The starting design was an antibody Fv that sat against a largely helical face of the bacterial phosphocarrier protein HPr, with its heavy chain making nearly all the contacts. All structures and outcomes described here were computed, and none was measured.

Target sequence: MNNDSSLSTTVVVRNPQGLHARPADMLVRLAQQFESTIKIGKGGEHVDCKSILSLLTLGAAAGTELSVSAHGSDAETAVQAIVGLFEAGFEEMGE

Starting design: VH: QVQLVQSGAEVKKPGASVKVSCKAFGYTSRFDFIHWVRQAPGQGLEWVGWIFMALGITNYAQKFQGRVTMTRDTSISTAYMELSRLRSDDTAVYYCAREFLSEEPQYIWGQGTMVTVSS VL: DIQMTQSPSSVSASVGDRVTIACRASESISNGLNWYQQRPGKAPQLLIYAASRLGSGVPSRFSGSGSGTDFTLTINSLQPEDFATYYCQQSKSSPKTFGGGTKLEIK

The two are predicted to dock like this:
Amino acid sequence: MNNDSSLSTTVVVRNPQGLHARPADMLVRLAQQFESTIKIGKGGEHVDCKSILSLLTLGAAAGTELSVSAHGSDAETAVQAIVGLFEAGFEEMGE
Amino acid sequence: QVQLVQSGAEVKKPGASVKVSCKAFGYTSRFDFIHWVRQAPGQGLEWVGWIFMALGITNYAQKFQGRVTMTRDTSISTAYMELSRLRSDDTAVYYCAREFLSEEPQYIWGQGTMVTVSS
Amino acid sequence: DIQMTQSPSSVSASVGDRVTIACRASESISNGLNWYQQRPGKAPQLLIYAASRLGSGVPSRFSGSGSGTDFTLTINSLQPEDFATYYCQQSKSSPKTFGGGTKLEIK
Repeated sequence: MNNDSSLSTTVVVRNPQGLHARPADMLVRLAQQFESTIKIGKGGEHVDCKSILSLLTLGAAAGTELSVSAHGSDAETAVQAIVGLFEAGFEEMGE
Repeated sequence: QVQLVQSGAEVKKPGASVKVSCKAFGYTSRFDFIHWVRQAPGQGLEWVGWIFMALGITNYAQKFQGRVTMTRDTSISTAYMELSRLRSDDTAVYYCAREFLSEEPQYIWGQGTMVTVSS
Repeated sequence: DIQMTQSPSSVSASVGDRVTIACRASESISNGLNWYQQRPGKAPQLLIYAASRLGSGVPSRFSGSGSGTDFTLTINSLQPEDFATYYCQQSKSSPKTFGGGTKLEIK
């Protein structure tokens, strides 16, 4: 009984170096600010977005499409924040 | 080096509102969080809430829900906390603290703003 | 809300001593624990984040340990400038509650 408390969307890795240690750490710390359970993945496999080891195992290169889902009381705001970080390319767009 | 400078001390009567500002000098990220923390005289630290600078999303401690409003103006790197319907037990130093999303997490604190609520 | 219990509430120690401060969370917070130092009349300053990670510029005589519910801040070889109050804070869930503080007095 929680279909209204779940949100899922697609993001794209835009930064040239992909989801390496720095952006993975940024993503973990952002996700940890929210109460919701947050999962991210490609293909059929989703991992805990609050786990640095899990994120590093994804190894997502630039251009990779990832699914982000959140479940909890703040799921909508959590997804909005994470989408924003991906859209900004983790501040690694080579300005 | 980033520095946070808060607005000056305030003296208020019960029932009034106060708005404290926190301006950042130096490099900041739009993905930073600004936390507000207060400390009554001789007491410990109490978390009030945070604002996410990029989106203006807020999260308040339940105790302050309905009385606190946090806002920001990203064009001048400034966050605000407004507390309404003040009462004497709101007398405290109010701190802002900036949490950075960088390779090395940093928490930089403002100097604090004394808010005194007295009849 | 997650309750954070610090002990002791105060401690008196000599320069050169090793001091240990404990912090207990009312439920698991994994490694979501920060330690802060607050000198009299000053804003708090970050010492430790993620339970055991040293903050930028923090002397190596400070260390943190623990996970789950039980955490420890250790100050090795106490210095005169370590006279301050120390707070833990859980960072896992809102409200991001603080412990009650530990006042360290140097004799």

Numbering runs sequentially along each chain and follows no antibody scheme. Heavy-chain Phe33, Trp50 and Phe52 gathered around target Leu30, Gln33, Phe34 and Ala81. Heavy-chain Phe31 lay across target Gly84, Leu85, Ala88 and Glu91, while CDR-H3 ran over Met26 and hydrogen-bonded through its backbone to Arg29 of HPr. The backbone of light-chain Ser94 bonded to target Glu35. Each variant was built on and compared with the incumbent, the best design up to that point.

Heavy-chain Phe31Tyr + Leu55Asp + Pro105Gly was disfavored by the calculation. The tyrosine kept the old ring's contacts and added a hydrogen bond to the backbone of target Gly84. However, the aspartate only grazed target Gln80, where leucine had rested, and the glycine lost proline's contact with target Arg29. Heavy-chain Glu104 also came close to the like charge of target Asp25. Lost packing and a looser CDR-H3 may have outweighed the new bond.

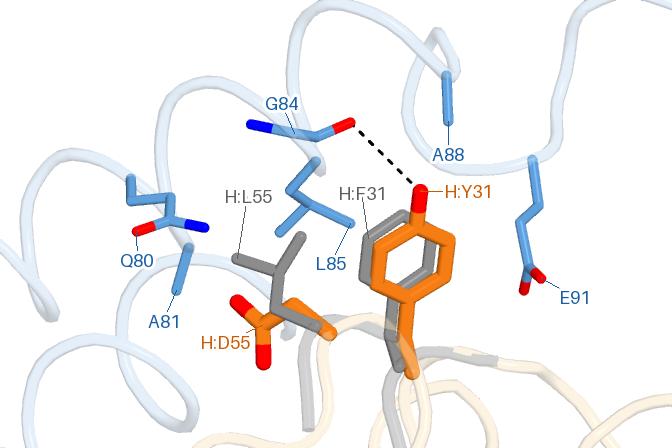
Heavy-chain Phe31Tyr and Leu55Asp near target Gln80, Gly84, Leu85 and Ala88, with old side chains gray, new ones orange and target residues blue. Dashes in these pictures mark polar contacts in a single prediction; the description keeps to bonds found in a majority of the models.

Light-chain Ser91Gly + Ser94His + Lys96Asn made no appreciable computed difference and was not kept. The backbone bond to target Glu35 disappeared, as did glancing contacts with target Gln32, and the histidine only brushed target Gln33. This light-chain edge apparently contributed little.

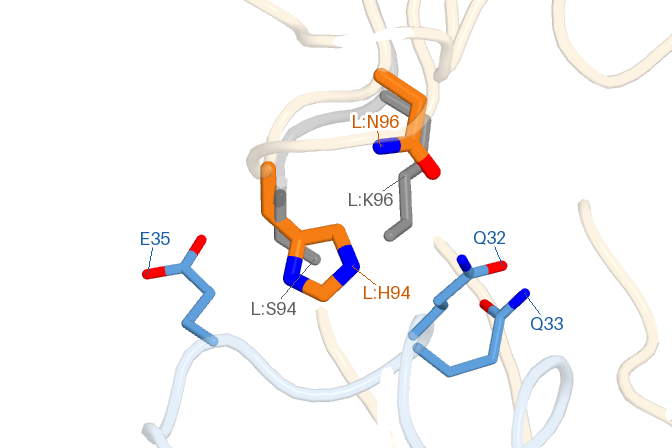
Light-chain Ser94His and Lys96Asn beside target Gln32, Gln33 and Glu35.

With heavy-chain Glu99Gly + Phe100Asn, the modelled interface deteriorated. Glycine gave up the glutamate's hydrogen bond to target Gln33, whereas asparagine preserved the backbone bond to target Arg29. Other CDR-H3 contacts with that arginine were rearranged or lost. The glycine may have both removed a polar anchor and loosened the loop, though it was not tested alone.

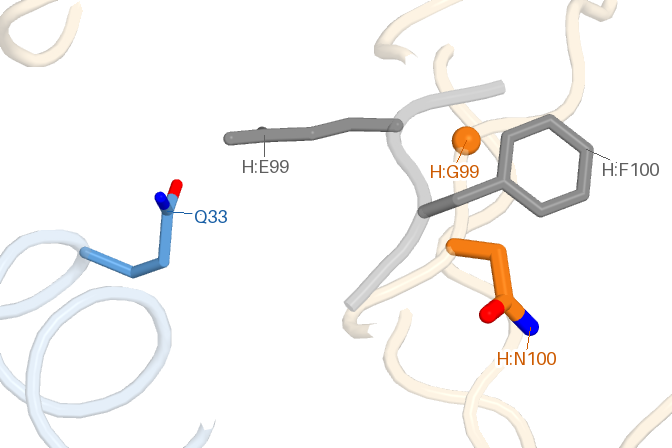
Heavy-chain Glu99Gly and Phe100Asn with target Gln33.

Heavy-chain Phe31His + Leu101Glu + light-chain Ser94Tyr was computed to be strongly unfavorable, and the Fv adopted a different pose. The histidine left the patch around target Leu85 and hydrogen-bonded to target Asp25, while the tyrosine settled against target Gln33 and Phe34. The glutamate lost leucine's hold on target Met26 and Leu30. Making two hydrophobic contact residues polar probably undermined the original pose.

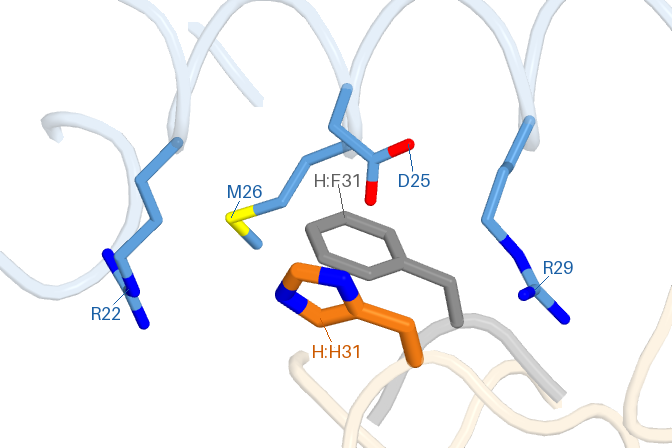
Heavy-chain Phe31His near target Arg22, Asp25, Met26 and Arg29, with the old binder superposed on the new pose.

Heavy-chain Leu55Gln + light-chain Ser30Arg improved the modelled interface and became the incumbent. Where leucine had simply leaned on target Gln80, glutamine hydrogen-bonded to its backbone. The arginine made only marginal contact with target Lys50, where serine had made none. A neutral amide long enough to reach the helix backbone is the likelier explanation, but the two mutations were not separated.

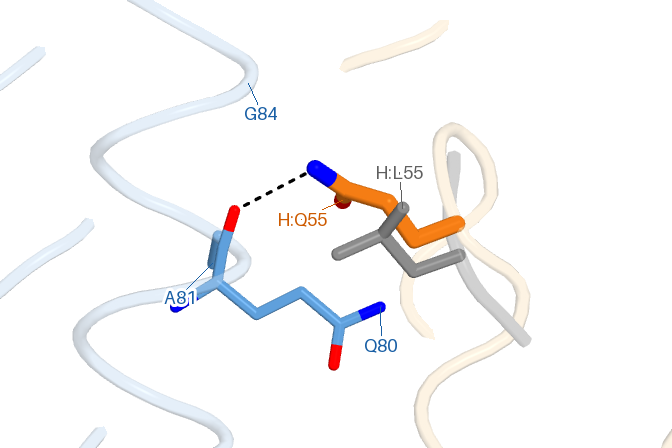
Heavy-chain Leu55Gln beside target Gln80, Ala81 and Gly84.

Heavy-chain Phe52Tyr + Phe100Asp + light-chain Lys92Ile was favored by the calculation, and all three mutations joined the incumbent. Their own contacts hardly changed: tyrosine still covered target Leu30 and Ala81, aspartate kept the backbone bond to target Arg29, and isoleucine skimmed target Gln32. Elsewhere, heavy-chain Glu99 gained a salt bridge to that arginine, while heavy-chain Phe31 and Leu101 lost contact with target Gly84 and Met26, respectively. A more acidic loop may suit the arginine, although no single mutation can be credited.

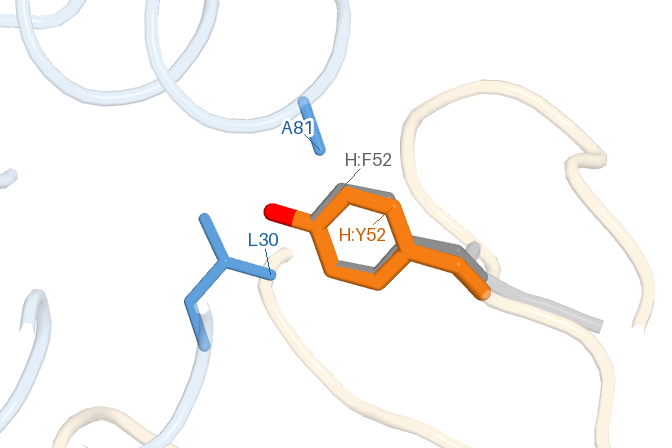
Heavy-chain Phe52Tyr against target Leu30 and Ala81.

Heavy-chain Ser102Thr + Gln106Asn + light-chain Ser93Arg left the modelled interface about level, so the incumbent stayed. Threonine met target Met26 as serine had, the asparagine remained off the target, and the arginine was as peripheral to target Glu35 as its predecessor.

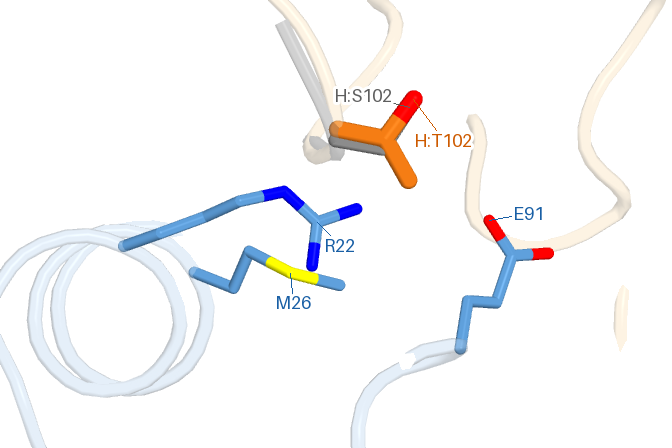
Heavy-chain Ser102Thr with target Arg22, Met26 and Glu91.

Light-chain Asn31Ser + Ser93Arg was computed to be neutral and was set aside. The first position had no stable contact before or after. At the second, arginine only grazed target Glu35 despite their complementary charges.

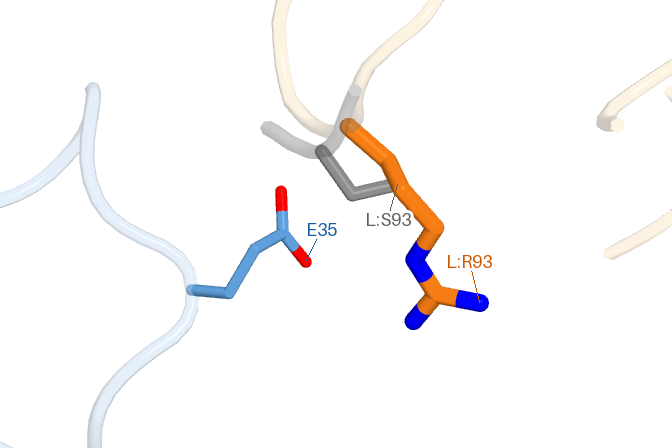
Light-chain Ser93Arg near target Glu35.

Heavy-chain Phe31Ala + Leu101Tyr was heavily disfavored by the calculation. The Fv could not be placed reliably, so no new contacts could be read. In the incumbent, the phenylalanine had covered target Leu85, Ala88 and Glu91, and the leucine had fitted against target Arg29 and Leu30. Shrinking one anchor while enlarging the other plausibly spoiled the fit.

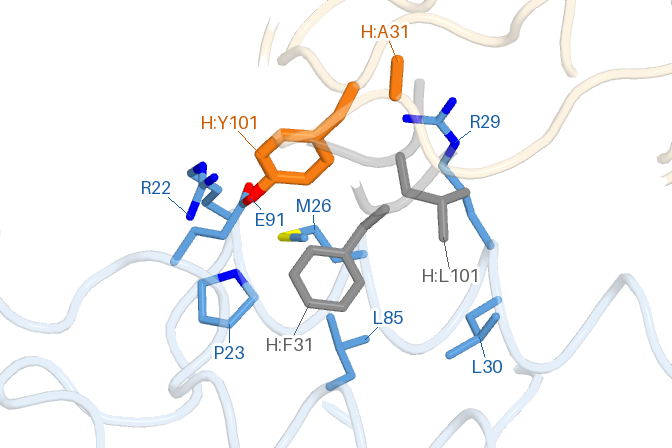
Heavy-chain Phe31Ala and Leu101Tyr, superposed on the earlier design's pose, near target Met26, Arg29, Leu30, Leu85 and Glu91.

For heavy-chain Glu99Asp + Ser102Thr + light-chain Ser93Arg, the calculation showed no real preference, and the incumbent remained. The shorter acid still formed the salt bridge to target Arg29, suggesting that charge mattered more than length. Contacts with target Met26 and Glu35 were as before.

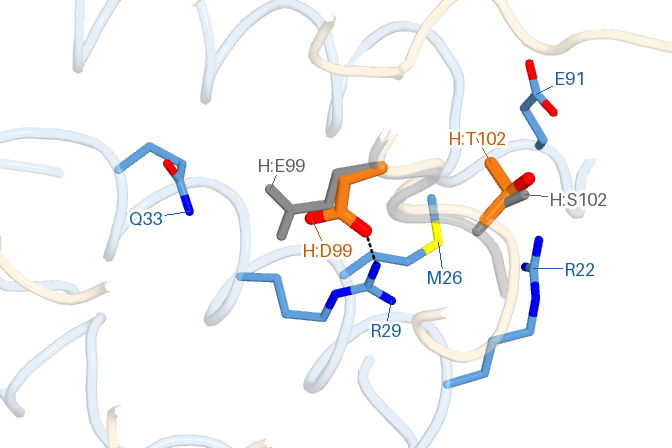
Heavy-chain Glu99Asp and Ser102Thr near target Met26, Arg29 and Gln33.

Heavy-chain Ser102Thr + light-chain Ser93Arg was neither favored nor disfavored by the calculation and was dropped. Threonine's extra methyl group found no new partner beyond target Met26, and the arginine stayed at the fringe of target Glu35.

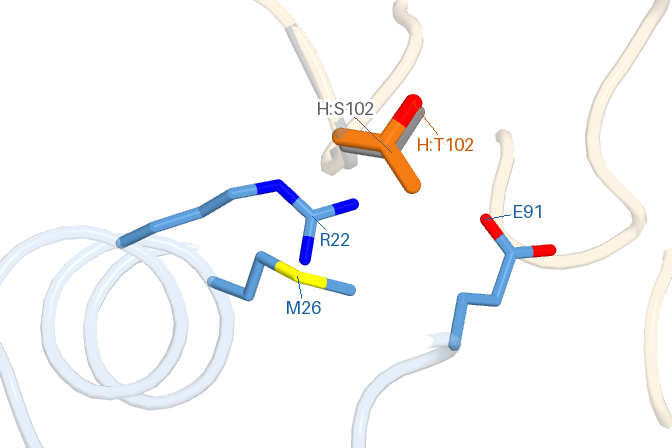
Heavy-chain Ser102Thr beside target Arg22, Met26 and Glu91.

Heavy-chain Glu99Asp + Ser102Thr was computed to be on a par with the incumbent and did not replace it. Both conservative changes preserved their interactions, the salt bridge to target Arg29 and the contact with target Met26.

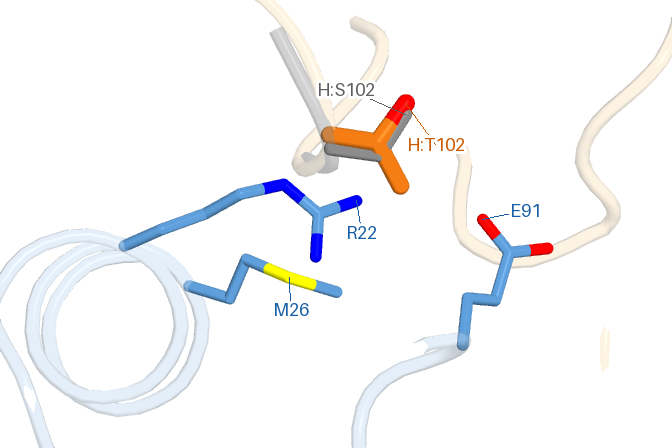
Target Arg22, Met26 and Glu91 around heavy-chain Ser102Thr.

Heavy-chain Ser29His + Glu103Gln + light-chain Ser93Leu was computed to be unfavorable. Histidine lost the serine's hydrogen bond to target Glu91, and leucine lost a faint contact with target Glu35, while glutamine retained the backbone bond to target Arg29. The missing hydroxyl bond is the most visible candidate, though removing an acid from CDR-H3 could also have contributed.

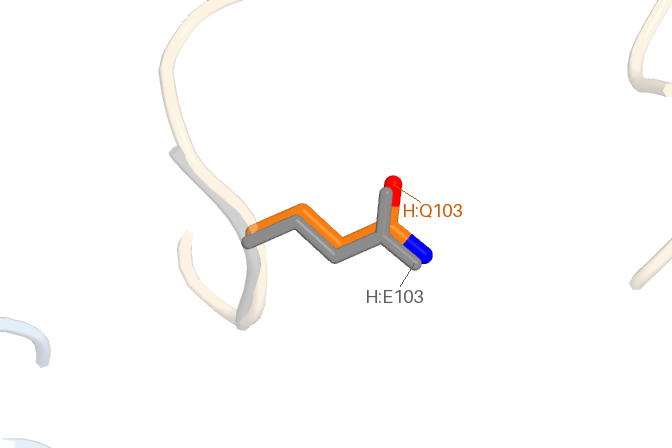
Heavy-chain Glu103Gln, with no target residue near enough to be drawn.

With heavy-chain Arg30Ile + Ile34Met + Glu99Asp, the modelled interface held steady, and nothing was carried forward. The new isoleucine was as marginal to target Glu91 as the arginine, the methionine made no stable contact, and the aspartate kept the bridge to target Arg29. Heavy-chain Trp50 lost a hydrogen bond to target Gln33 without evident net cost.

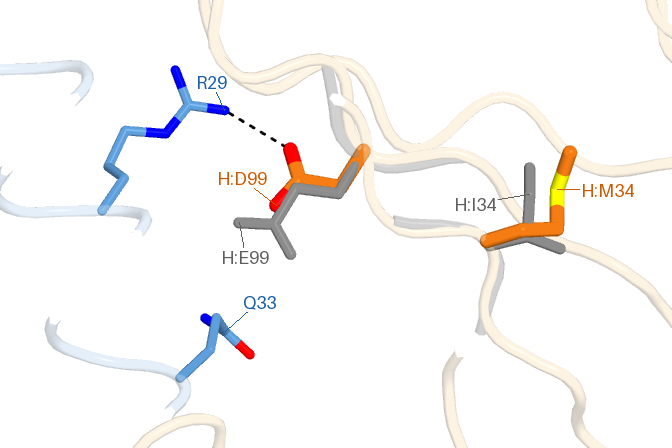
Heavy-chain Ile34Met and Glu99Asp with target Arg29 and Gln33.

Heavy-chain Ser29Asp + Trp50Asn + light-chain Ser94Arg caused the modelled interface to deteriorate. Aspartate replaced a hydrogen bond to target Glu91 with a close approach of like charges. Asparagine still bonded to target Gln33 but lacked the indole's broad contact with that residue and target Phe34, and heavy-chain Gln55 came away from target Gln80. The arginine traded a backbone bond for salt bridges to target Glu35 and Asp74, which apparently could not compensate.

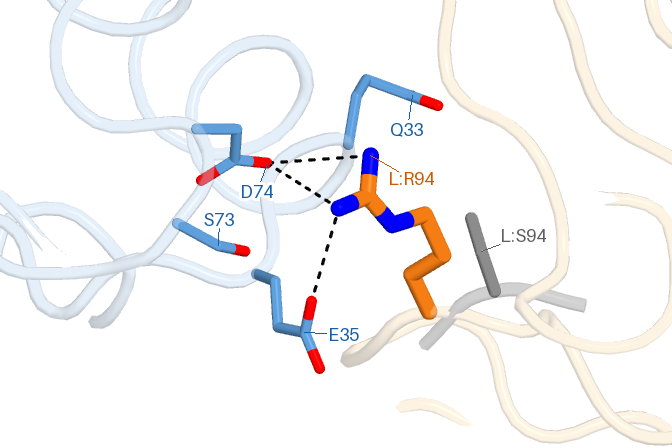
Light-chain Ser94Arg among target Gln33, Glu35, Ser73 and Asp74.

Heavy-chain Asn59Ser + Leu101Ile + Ser102Glu was disfavored by the calculation. The new serine lost a slight contact with target Gln33, and isoleucine kept leucine's contacts. The glutamate stayed on target Met26 and gained a salt bridge to target Arg22, while heavy-chain Arg30 gained one to target Glu91. However, heavy-chain Ser29 lost its bond to that same Glu91, and heavy-chain Glu99 its bridge to target Arg29. The new ion pairs seem to have been worth less than the interactions lost.

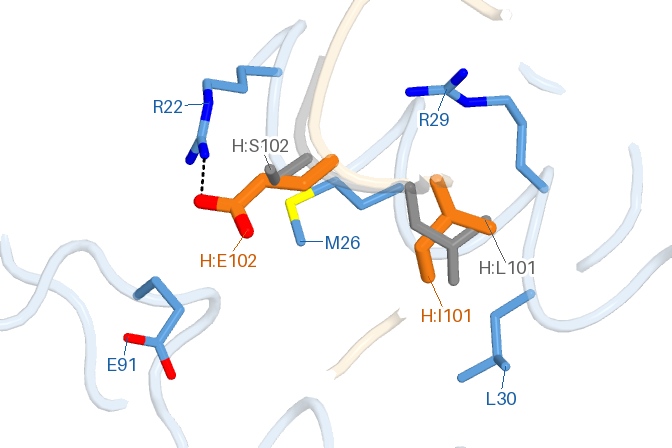
Heavy-chain Leu101Ile and Ser102Glu near target Arg22, Met26, Arg29 and Leu30.

Heavy-chain Ser102Thr + light-chain Ile92Tyr + Ser93Arg came out essentially even in the calculation and was not adopted. Threonine remained against target Met26, and tyrosine lost isoleucine's slight contact with target Gln32. Here the arginine did form a salt bridge to target Glu35, but with no net predicted gain.

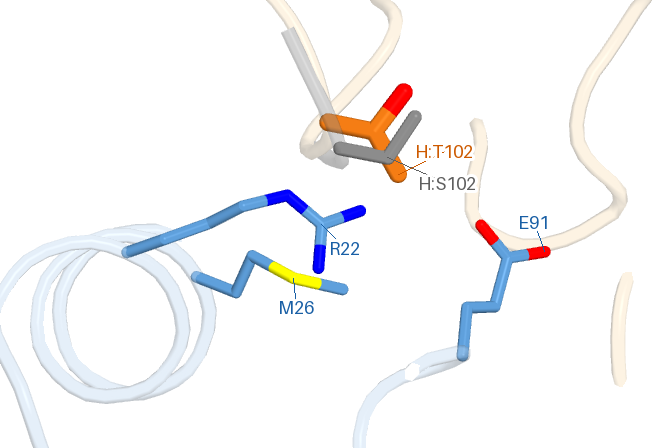
Heavy-chain Ser102Thr alongside target Arg22, Met26 and Glu91.

The best design overall carried heavy-chain Phe52Tyr + Leu55Gln + Phe100Asp and light-chain Ser30Arg + Lys92Ile. The calculation favored it over the starting design by a wide margin, and its interface was predicted with confidence.

Final design: VH: QVQLVQSGAEVKKPGASVKVSCKAFGYTSRFDFIHWVRQAPGQGLEWVGWIYMAQGITNYAQKFQGRVTMTRDTSISTAYMELSRLRSDDTAVYYCAREDLSEEPQYIWGQGTMVTVSS VL: DIQMTQSPSSVSASVGDRVTIACRASESIRNGLNWYQQRPGKAPQLLIYAASRLGSGVPSRFSGSGSGTDFTLTINSLQPEDFATYYCQQSISSPKTFGGGTKLEIK

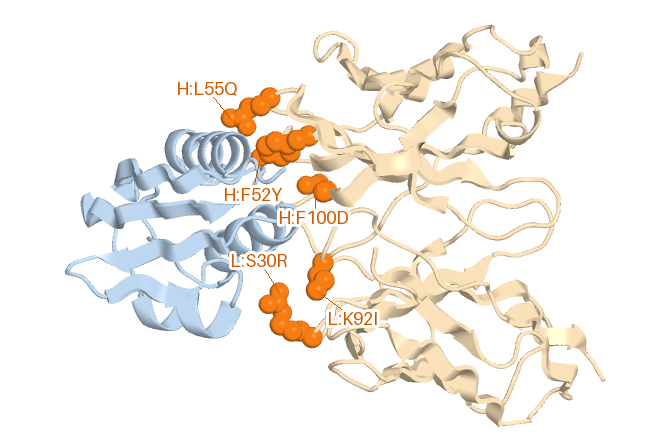
The final complex, with HPr pale blue, the Fv pale orange and side chains that differ from the start as orange spheres.

Against this face of HPr, the predictions favor a hydrophobic core supplied by the heavy chain: Phe31 over target Leu85 and Ala88, Leu101 against target Leu30, and aromatic rings at heavy-chain positions 33, 50 and 52 around target Leu30, Gln33 and Phe34. Target Arg29 is best met by CDR-H3 backbone hydrogen bonds and an acid, long or short, at heavy-chain position 99. At the rim, the preferred heavy-chain residues are a small hydroxyl at 29 for target Glu91 and a long neutral amide at 55 for target Gln80. Aspartate fits at heavy-chain 100, and serine or threonine at 102. Most of these preferences are inferred from mutations made in groups.

The predictions argue against replacing heavy-chain Phe31 and Leu101 together with polar or very differently sized residues, putting glycine at heavy-chain 99 or 105, and placing an acid at heavy-chain 29, opposite target Glu91. Peripheral salt bridges to target Arg22, Glu35 or Asp74 came with no computed net benefit, so preserving the central contacts takes priority over adding them.